Minibinder mutations against a Neptunomonas tellurite methyltransferase

The target was tellurite methyltransferase from Neptunomonas.

Target sequence: MSSVREKWNRRYAEKTGSLASVPAAITQGWQQLKPGSVLDLASGDGGSSLYLAQQGFAVTAVDIAEEGLKRLALSAKEHQLSIRTLQCDLDDVQGLKQLGRYDNIVINRFRPSPLLFACLPDLLTLEGKLMLNSFNLRQHQEKGFSERFCLLQGEYLEVTSNFRVEYYRSLEREGDFMDEYLFTREG

Starting binder: MRILVFDSLQDIVRYAAEVKLEFEAEPGDEPNLNIFRARLDGKVIKYDAYLIDGKYVAFEFEEN

This is the structural model for those sequences.
Amino acid sequence: MSSVREKWNRRYAEKTGSLASVPAAITQGWQQLKPGSVLDLASGDGGSSLYLAQQGFAVTAVDIAEEGLKRLALSAKEHQLSIRTLQCDLDDVQGLKQLGRYDNIVINRFRPSPLLFACLPDLLTLEGKLMLNSFNLRQHQEKGFSERFCLLQGEYLEVTSNFRVEYYRSLEREGDFMDEYLFTREG
Amino acid sequence: MRILVFDSLQDIVRYAAEVKLEFEAEPGDEPNLNIFRARLDGKVIKYDAYLIDGKYVAFEFEEN
């Protein structure tokens, strides 16, 4: 816990003071989300949160690292955007369940643990959307990322945890090899 | 056009990924149908994969 938190905090502190970039999966796909609220899990420095709040969503951004959340909160205040921030370890699923239900969950450039993934339907309203965009195995093979952080291509296609897969893509985005999913919560 | 048989959807992904750079999947119009598209050298190869008796029977063809 503390080692992961320290690693992420160091990485964010080394970034420039410029605004966070927004993942292409978010800018190209946000209109397929359900109107209302968004839970941005592993939000990092908040590019997705800022963008979605600008589109009218009520955003809650969650990350283990404080520095990115502090920068996000300052940007939200400056731009008068509806964004809450919460520092939380994403492996603390009991803590996450206390947040209530959201119309959408977005996860970018983060591989959820099996325990976290199994809990996601409980955090969604009925017919809520999960948008999951993360590095796939080609990112390990070609860019040297650790294999344990990369999705096997297609690994969520046969998920039976109350999700219907609306689409899946395996592609290159902005020099990174990504698997991208949109799910709808059922029942 | 070829007909291929797979044990799982992930096996279809693995088959297509060996020679393709990008691909996508979505549910089809029928409950047992999944549609895959792979892009290679400007061409789109489509796989209509029907779940039949525990196996995915995939029809492979070039999409116009």
């Amino acid at each position: 816990m503390s080692s992961v938190r320290e690693k992420w905090n160091r990485r964010y502190a080394e970034k420039t003071g410029s605004l966070a970039s927004v993942p292409a999966a978010i800018t190209q796909g946000w209109q397929q989300l359900k109107p209302g609220s968004v839970l941005d899990l592993a939000s990092g420095d908040g590019g997705s949160s800022l963008y979605l709040a600008q589109q009218g969503f009520a955003v809650t951004a969650v990350d283990i690292a404080e520095e990115g959340l502090k920068r996000l909160a300052l940007s939200a205040k400056e731009h008068q955007l509806s964004i809450r921030t919460l520092q939380c370890d994403l492996d603390d699923v009991q803590g996450l369940k206390q947040l209530g239900r959201y119309d959408n969950i977005v996860i970018n450039r983060f591989r959820p643990s099996p325990l976290l993934f199994a809990c996601l339907p409980d955090l969604l309203t009925l017919e809520g959307k999960l948008m999951l965009n993360s590095f796939n195995l080609r990112q390990h093979q070609e860019k040297g990322f650790s294999e344990r952080f990369c999705l096997l291509q297609g690994e969520y296609l046969e998920v039976t945890s109350n999700f219907r897969v609306e689409y899946y893509r395996s592609l290159e985005r902005e020099g990174d090899f990504m698997d991208e999913y949109l799910f709808t919560r059922e029942g | 056009m070829r007909i291929l048989v797979f044990d799982s959807l992930q096996d279809i992904v693995r088959y297509a990924a060996e020679v393709k750079l990008e691909f996508e999947a979505e549910p089809g119009d029928e409950p047992n149908l999944n549609i895959f598209r792979a892009r290679l050298d400007g061409k789109v190869i489509k796989y209509d994969a029907y779940l039949i008796d525990g196996k995915y029977v995939a029809f492979e063809f070039e999409e116009n």

All structures and binding changes below were computed, with nothing measured in the lab.

1. The first candidate changed the binder from V to A at position 13 and R to F at position 39. Its predicted binding far surpassed that of the start, making it the reference, the design to build on and beat. The start could not be placed reliably on the target, whereas A13, in the first helix, now rested against target Q153. F39, in the third strand, made no lasting contact. The smaller alanine may have let the helix settle, but the mutations were not tested separately.

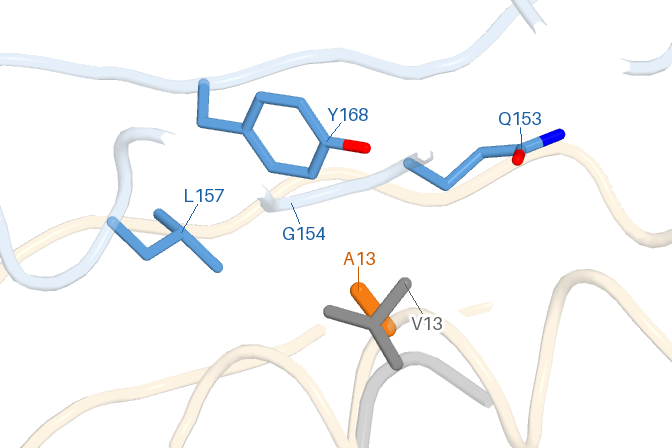
V to A at position 13, with the old side chain gray, the new one orange, and target Q153, G154, L157 and Y168 blue. Here and below, any dashes link polar atoms that lie close in one sampled model; some don't hold up in repeat predictions, and the text doesn't count them.

2. With A to I at position 17 and E to R at position 24 in place, the binder was predicted to underperform the reference badly. Helix residue A17 had touched target Q153, and E24, in the second strand, had lain against target R169. Afterward, no convincing binding mode remained. A branched side chain could have crowded the helix, or the new arginine could have repelled R169.

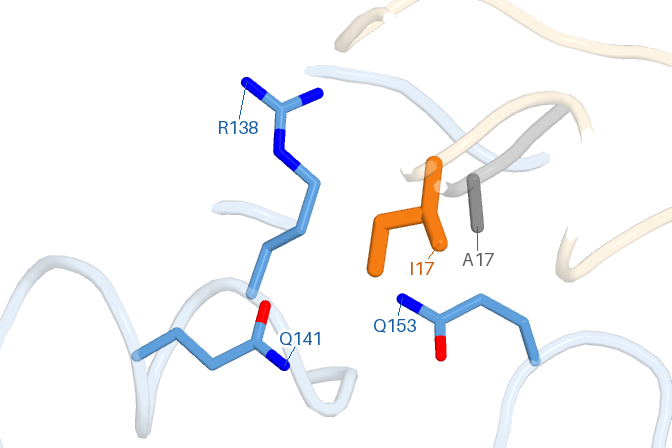
A to I at position 17, beside target R138, Q141 and Q153.

3. R to K at position 14 and K to Y at position 20 together strengthened predicted binding, and both entered the reference. In the helix, R14 had lacked a stable contact, while K14 grazed target Q153. Loop residue K20 had leaned on target R138, hydrogen bonded to it through the backbone and formed a salt bridge with target E142. Y20 only brushed R138, but binder A17 gained a backbone hydrogen bond to that arginine and binder L21 settled against it. Binder Q10 and E22 lost hydrogen bonds to the target backbone at Q153 and E172, respectively. The rearrangement around R138 perhaps outweighed the losses, though neither mutation could be credited alone.

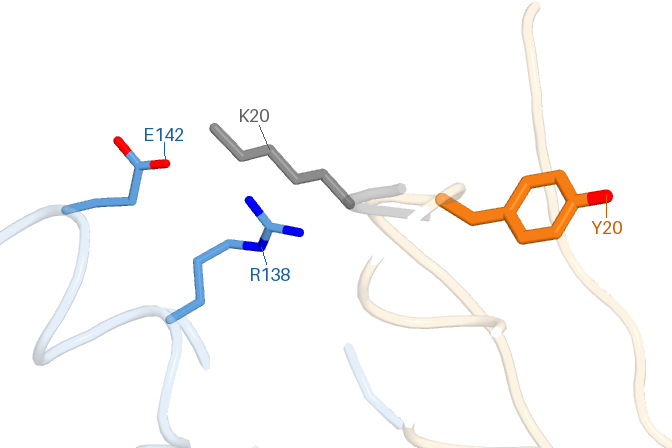
K to Y at position 20, with target R138 and E142.

4. Next came A to K at position 17 and L to Q at position 21. Modelled binding trailed that of the reference by a wide margin. A17 and L21 had both engaged target R138, and without them the binder found no dependable placement. Lysine probably brought unwelcome bulk and positive charge near that arginine, while glutamine offered less nonpolar surface than leucine.

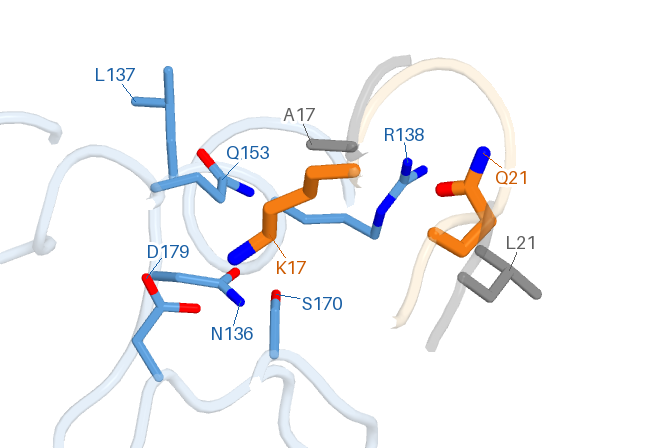
A to K at position 17 and L to Q at position 21, overlaid on the reference pose near target R138, Q153 and S170.

5. With A to L at position 13, the binder fell far short of the reference in predicted binding. Leucine kept alanine's contact with target Q153 and also reached target Y168, but binder Q10 came away from target E155, and binder F36 from target L157. The larger side chain seemed to act as a wedge, gaining a local contact at the expense of the surrounding fit.

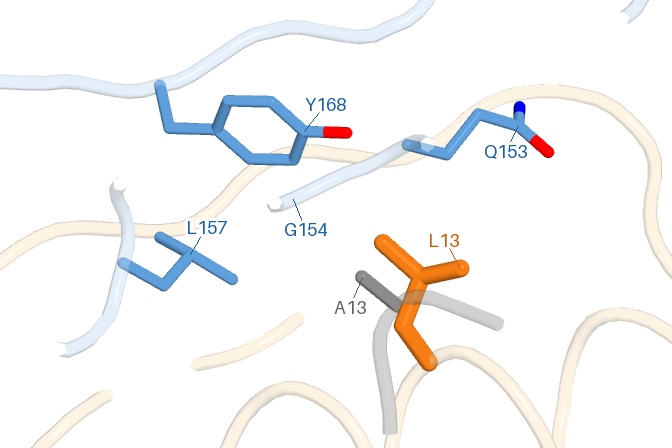
A to L at position 13, among target Q153, G154, L157 and Y168.

6. P to M at position 27 sharply weakened computed binding. In the second strand, proline had sat against target V165, whereas methionine only skimmed V165 and its neighbour E166. Proline's ring restricts the backbone and presents a compact nonpolar surface, which a long, flexible chain probably could not reproduce.

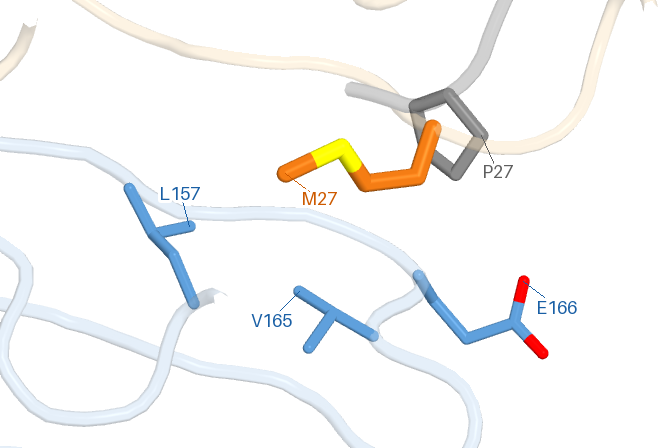
P to M at position 27, near target L157, V165 and E166.

7. This candidate combined A to E at position 17 with F to N at position 23. Its expected binding lagged far behind that of the reference. A17 had contacted target R138 and Q153. F23, in the second strand, had covered target Y168 and S170 while pairing with S170 backbone to backbone. The variant had no trustworthy pose, plausibly through loss of the aromatic ring, crowding at position 17, or both.

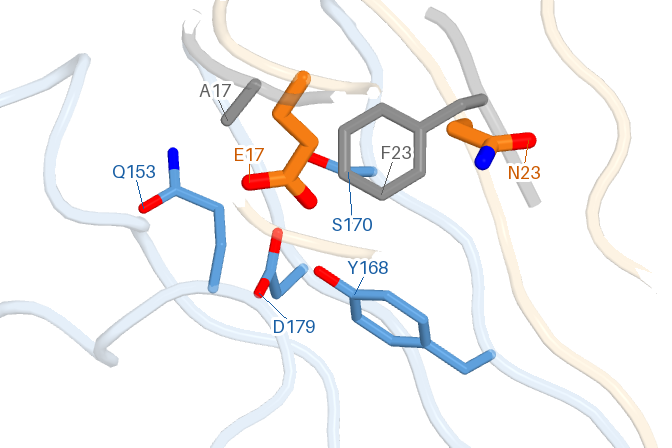
F to N at position 23 and A to E at position 17, overlaid on the reference pose with target Q153, Y168, S170 and D179.

8. Carrying L to F at position 21, the binder was predicted to underperform the reference. This loop residue left target R138 and lay against target E172 and F177 instead. The ring found new partners, but they apparently did not make up for the lost arginine contact.

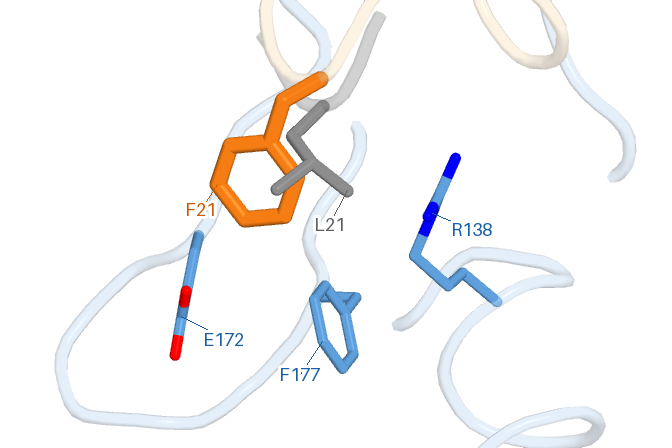
L to F at position 21, with target R138, E172 and F177.

9. K to R at position 46 left predicted binding essentially unchanged and was not kept. Neither side chain held a contact with the target from this site in the fourth strand, so a swap that preserved charge presumably mattered little. Binder A13 picked up contact with target Y168, without evident benefit.

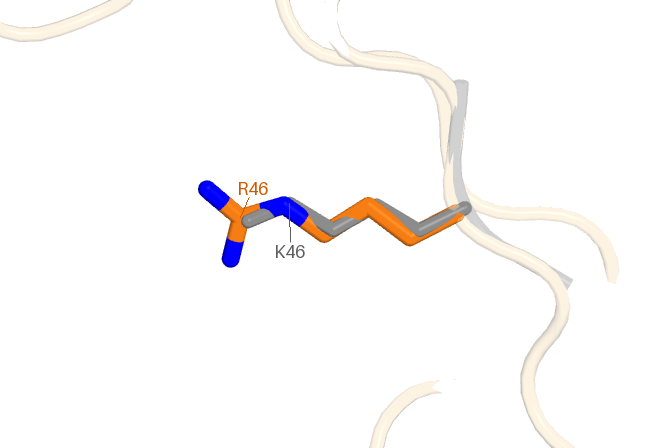
K to R at position 46, with no target residue close enough to draw.

10. Q to R at position 10 was paired with A to R at position 17. Computed binding fell well below that of the reference. R10 still lay on target G154 and E155, as glutamine had, and R17 still touched target Q153. However, position 17 lost its backbone hydrogen bond to target R138, and binder L21 also parted from that residue. Bulk or charge repulsion at position 17 was a plausible cause, although R10 could have contributed.

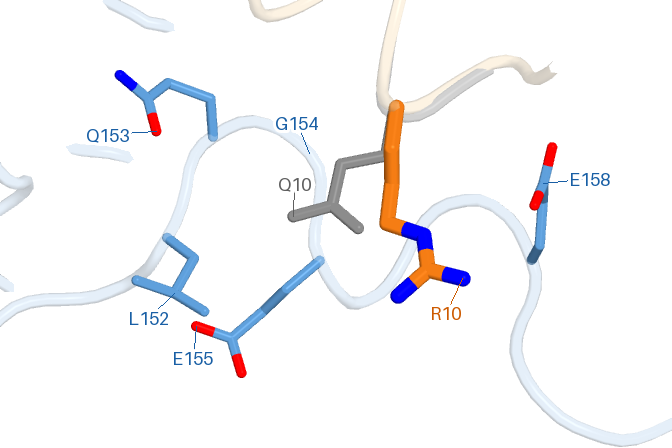
Q to R at position 10, near target Q153, G154, E155 and E158.

11. With Q to M at position 10 and E to Q at position 30, the binder roughly matched the reference in predicted binding, and neither mutation was retained. Methionine preserved the helix's contacts with target G154 and E155 and added target L152, suggesting that a polar tip was dispensable there. Loop position 30 had no persistent target contact in either form.

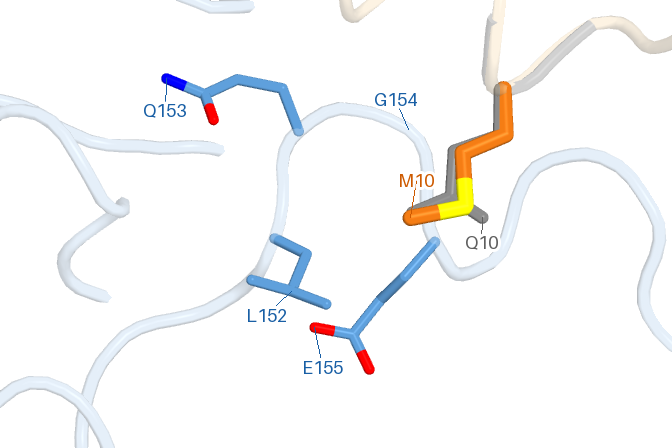
Q to M at position 10, beside target L152, Q153, G154 and E155.

12. L to Y at position 21 made little difference to modelled binding, so leucine stayed. Tyrosine held on to target R138, reached target F177 and hydrogen bonded to target E142, while the backbone of binder Y20 gained a hydrogen bond to R138. Keeping the arginine contact may explain why tyrosine was tolerated where phenylalanine was not, but the added bonds brought no clear advantage.

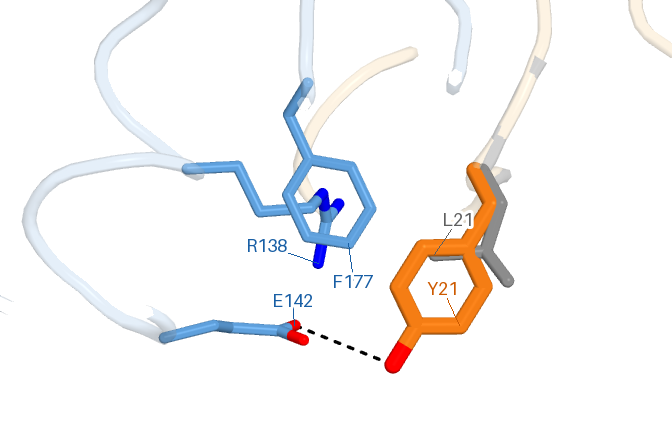
L to Y at position 21, with target R138, E142 and F177.

13. Another candidate carried Q to N at position 10 and F to Y at position 23. Its predicted binding was far poorer than that of the reference. Where glutamine had rested on target G154 and E155, the shorter asparagine only grazed that loop. Y23 kept phenylalanine's contacts and added a hydrogen bond to target Y168. Lost reach at position 10 offered one explanation, and the cost of burying a hydroxyl at position 23 another.

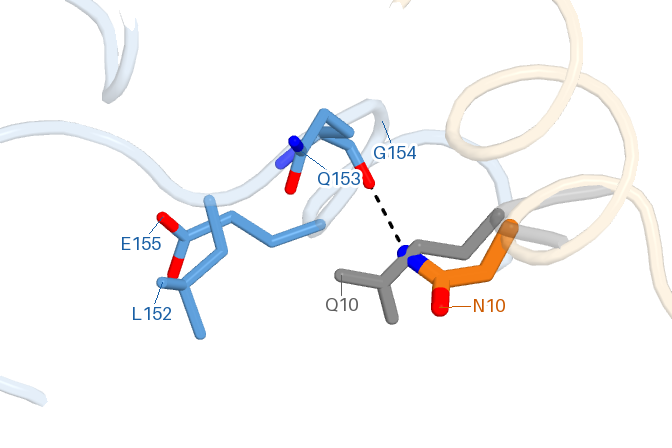
Q to N at position 10, beside target L152, Q153, G154 and E155.

14. With V to T at position 44 and D to G at position 53, the binder was predicted to perform about as well as the reference, which stayed as it was. These sites, in the fourth strand and a loop respectively, made no sustained target contact before or after, consistent with the flat result.

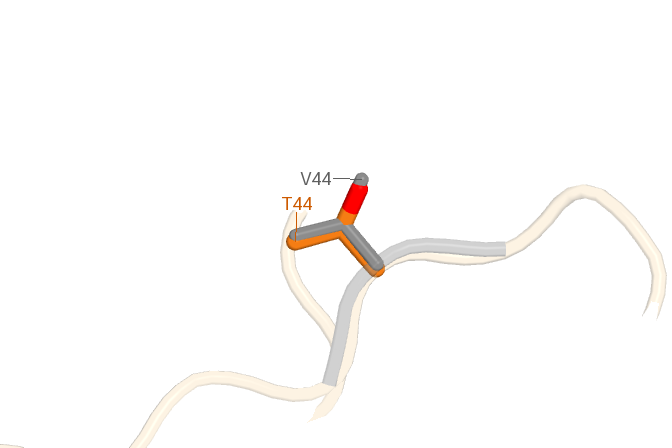
V to T at position 44, with no target residue within drawing range.

15. F to E at position 23 greatly weakened expected binding. The ring that had covered target Y168 and S170 was gone, and the binder no longer docked convincingly. This single mutation isolated the importance of F23, probably because a charged carboxylate is costly to remove from water and replaces aromatic packing poorly.

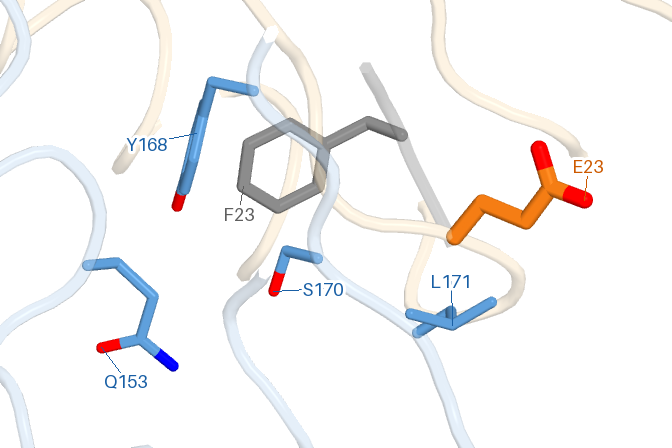
F to E at position 23, overlaid on the reference pose with target Q153, Y168, S170 and L171.

16. L to G at position 9 came with E to N at position 24. Predicted binding trailed that of the reference. Glycine kept the backbone hydrogen bond to target E158 but lost leucine's packing against target L157 and E158, though binder S8 now touched E158. N24 remained against target R169 without glutamate's salt bridge. Either loss could have mattered, and glycine may also have loosened the helix.

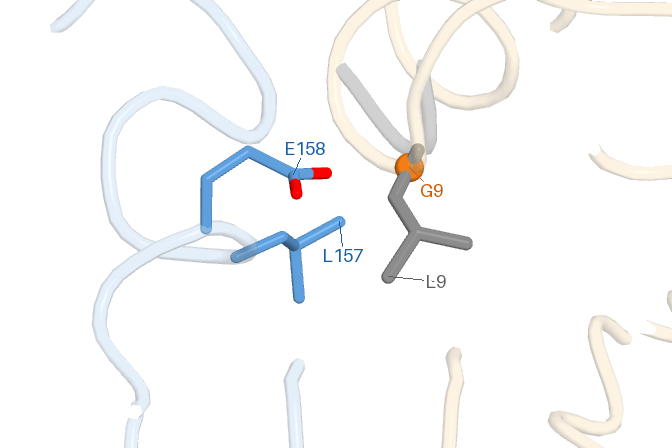
L to G at position 9, next to target L157 and E158.

17. With only Q to M at position 10, the binder was about level with the reference in computed binding, and glutamine stayed. Methionine again added target L152 to the existing contacts with target G154 and E155. Its similar length probably let it stand in for glutamine along this loop.

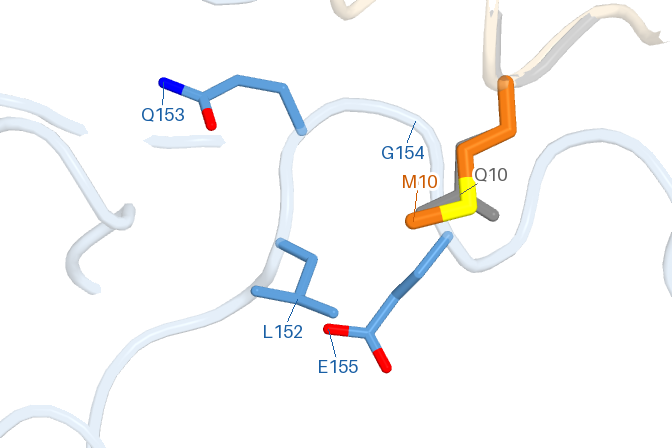
Q to M at position 10, with target L152, Q153, G154 and E155.

18. F to W at position 36 strengthened predicted binding and was kept. From the third strand, phenylalanine had touched target L157, while tryptophan spanned both L157 and Y168. Binder Q10 regained its hydrogen bond to the backbone of target Q153, binder A13 met target Y168, and binder P27 reached target E166. In exchange, Q10 lost packing against target E155, and binder A25 against Y168. The broader ring likely filled this nonpolar patch more completely.

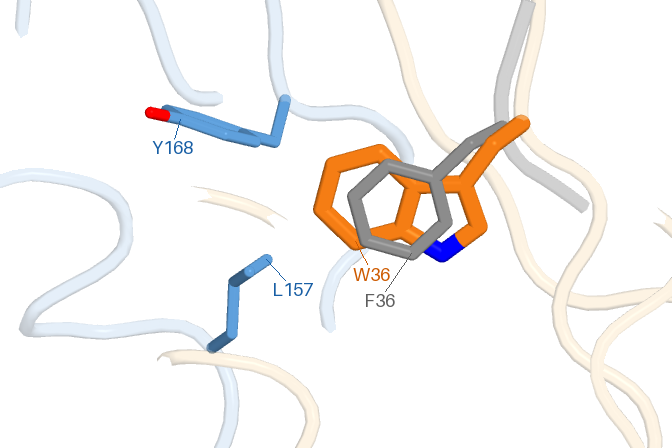
F to W at position 36, beside target L157 and Y168.

Candidate 18 was the best overall, with predicted binding far above the start. It carried V to A at position 13, R to K at position 14, K to Y at position 20, F to W at position 36 and R to F at position 39.

Final binder: MRILVFDSLQDIAKYAAEVYLEFEAEPGDEPNLNIWRAFLDGKVIKYDAYLIDGKYVAFEFEEN

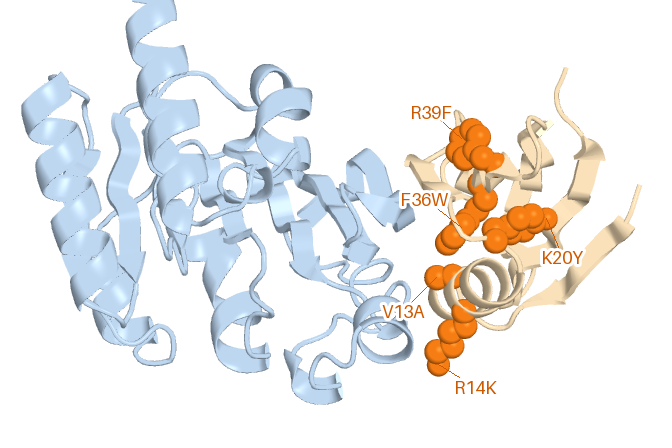
The final complex, with the target pale blue, the binder pale orange and side chains that differ from the start as orange spheres.

The predictions favored a binder that paired a strand with the target's strand and laid a helix along the target loop from Q153 to E158. Binder F23 and A25 made backbone hydrogen bonds with target S170 and Y168, while binder E22 and E24 lay against target L171 and R169. The clearest side-chain preferences were phenylalanine at position 23, proline at 27 against target V165, and tryptophan at 36 across target L157 and Y168.

In the binder's helix, the predictions favored a small alanine at 13 and accepted glutamine or methionine at 10. Leucine at 9 and alanine at 17 also looked worth keeping, as did the strand's glutamate at 24, though that evidence came only from paired mutations. At 21, leucine or tyrosine preserved contact with target R138. The changes to avoid were added bulk at 13, a negative charge at 23, a flexible replacement for P27 and, probably, anything that pulled the binder away from R138.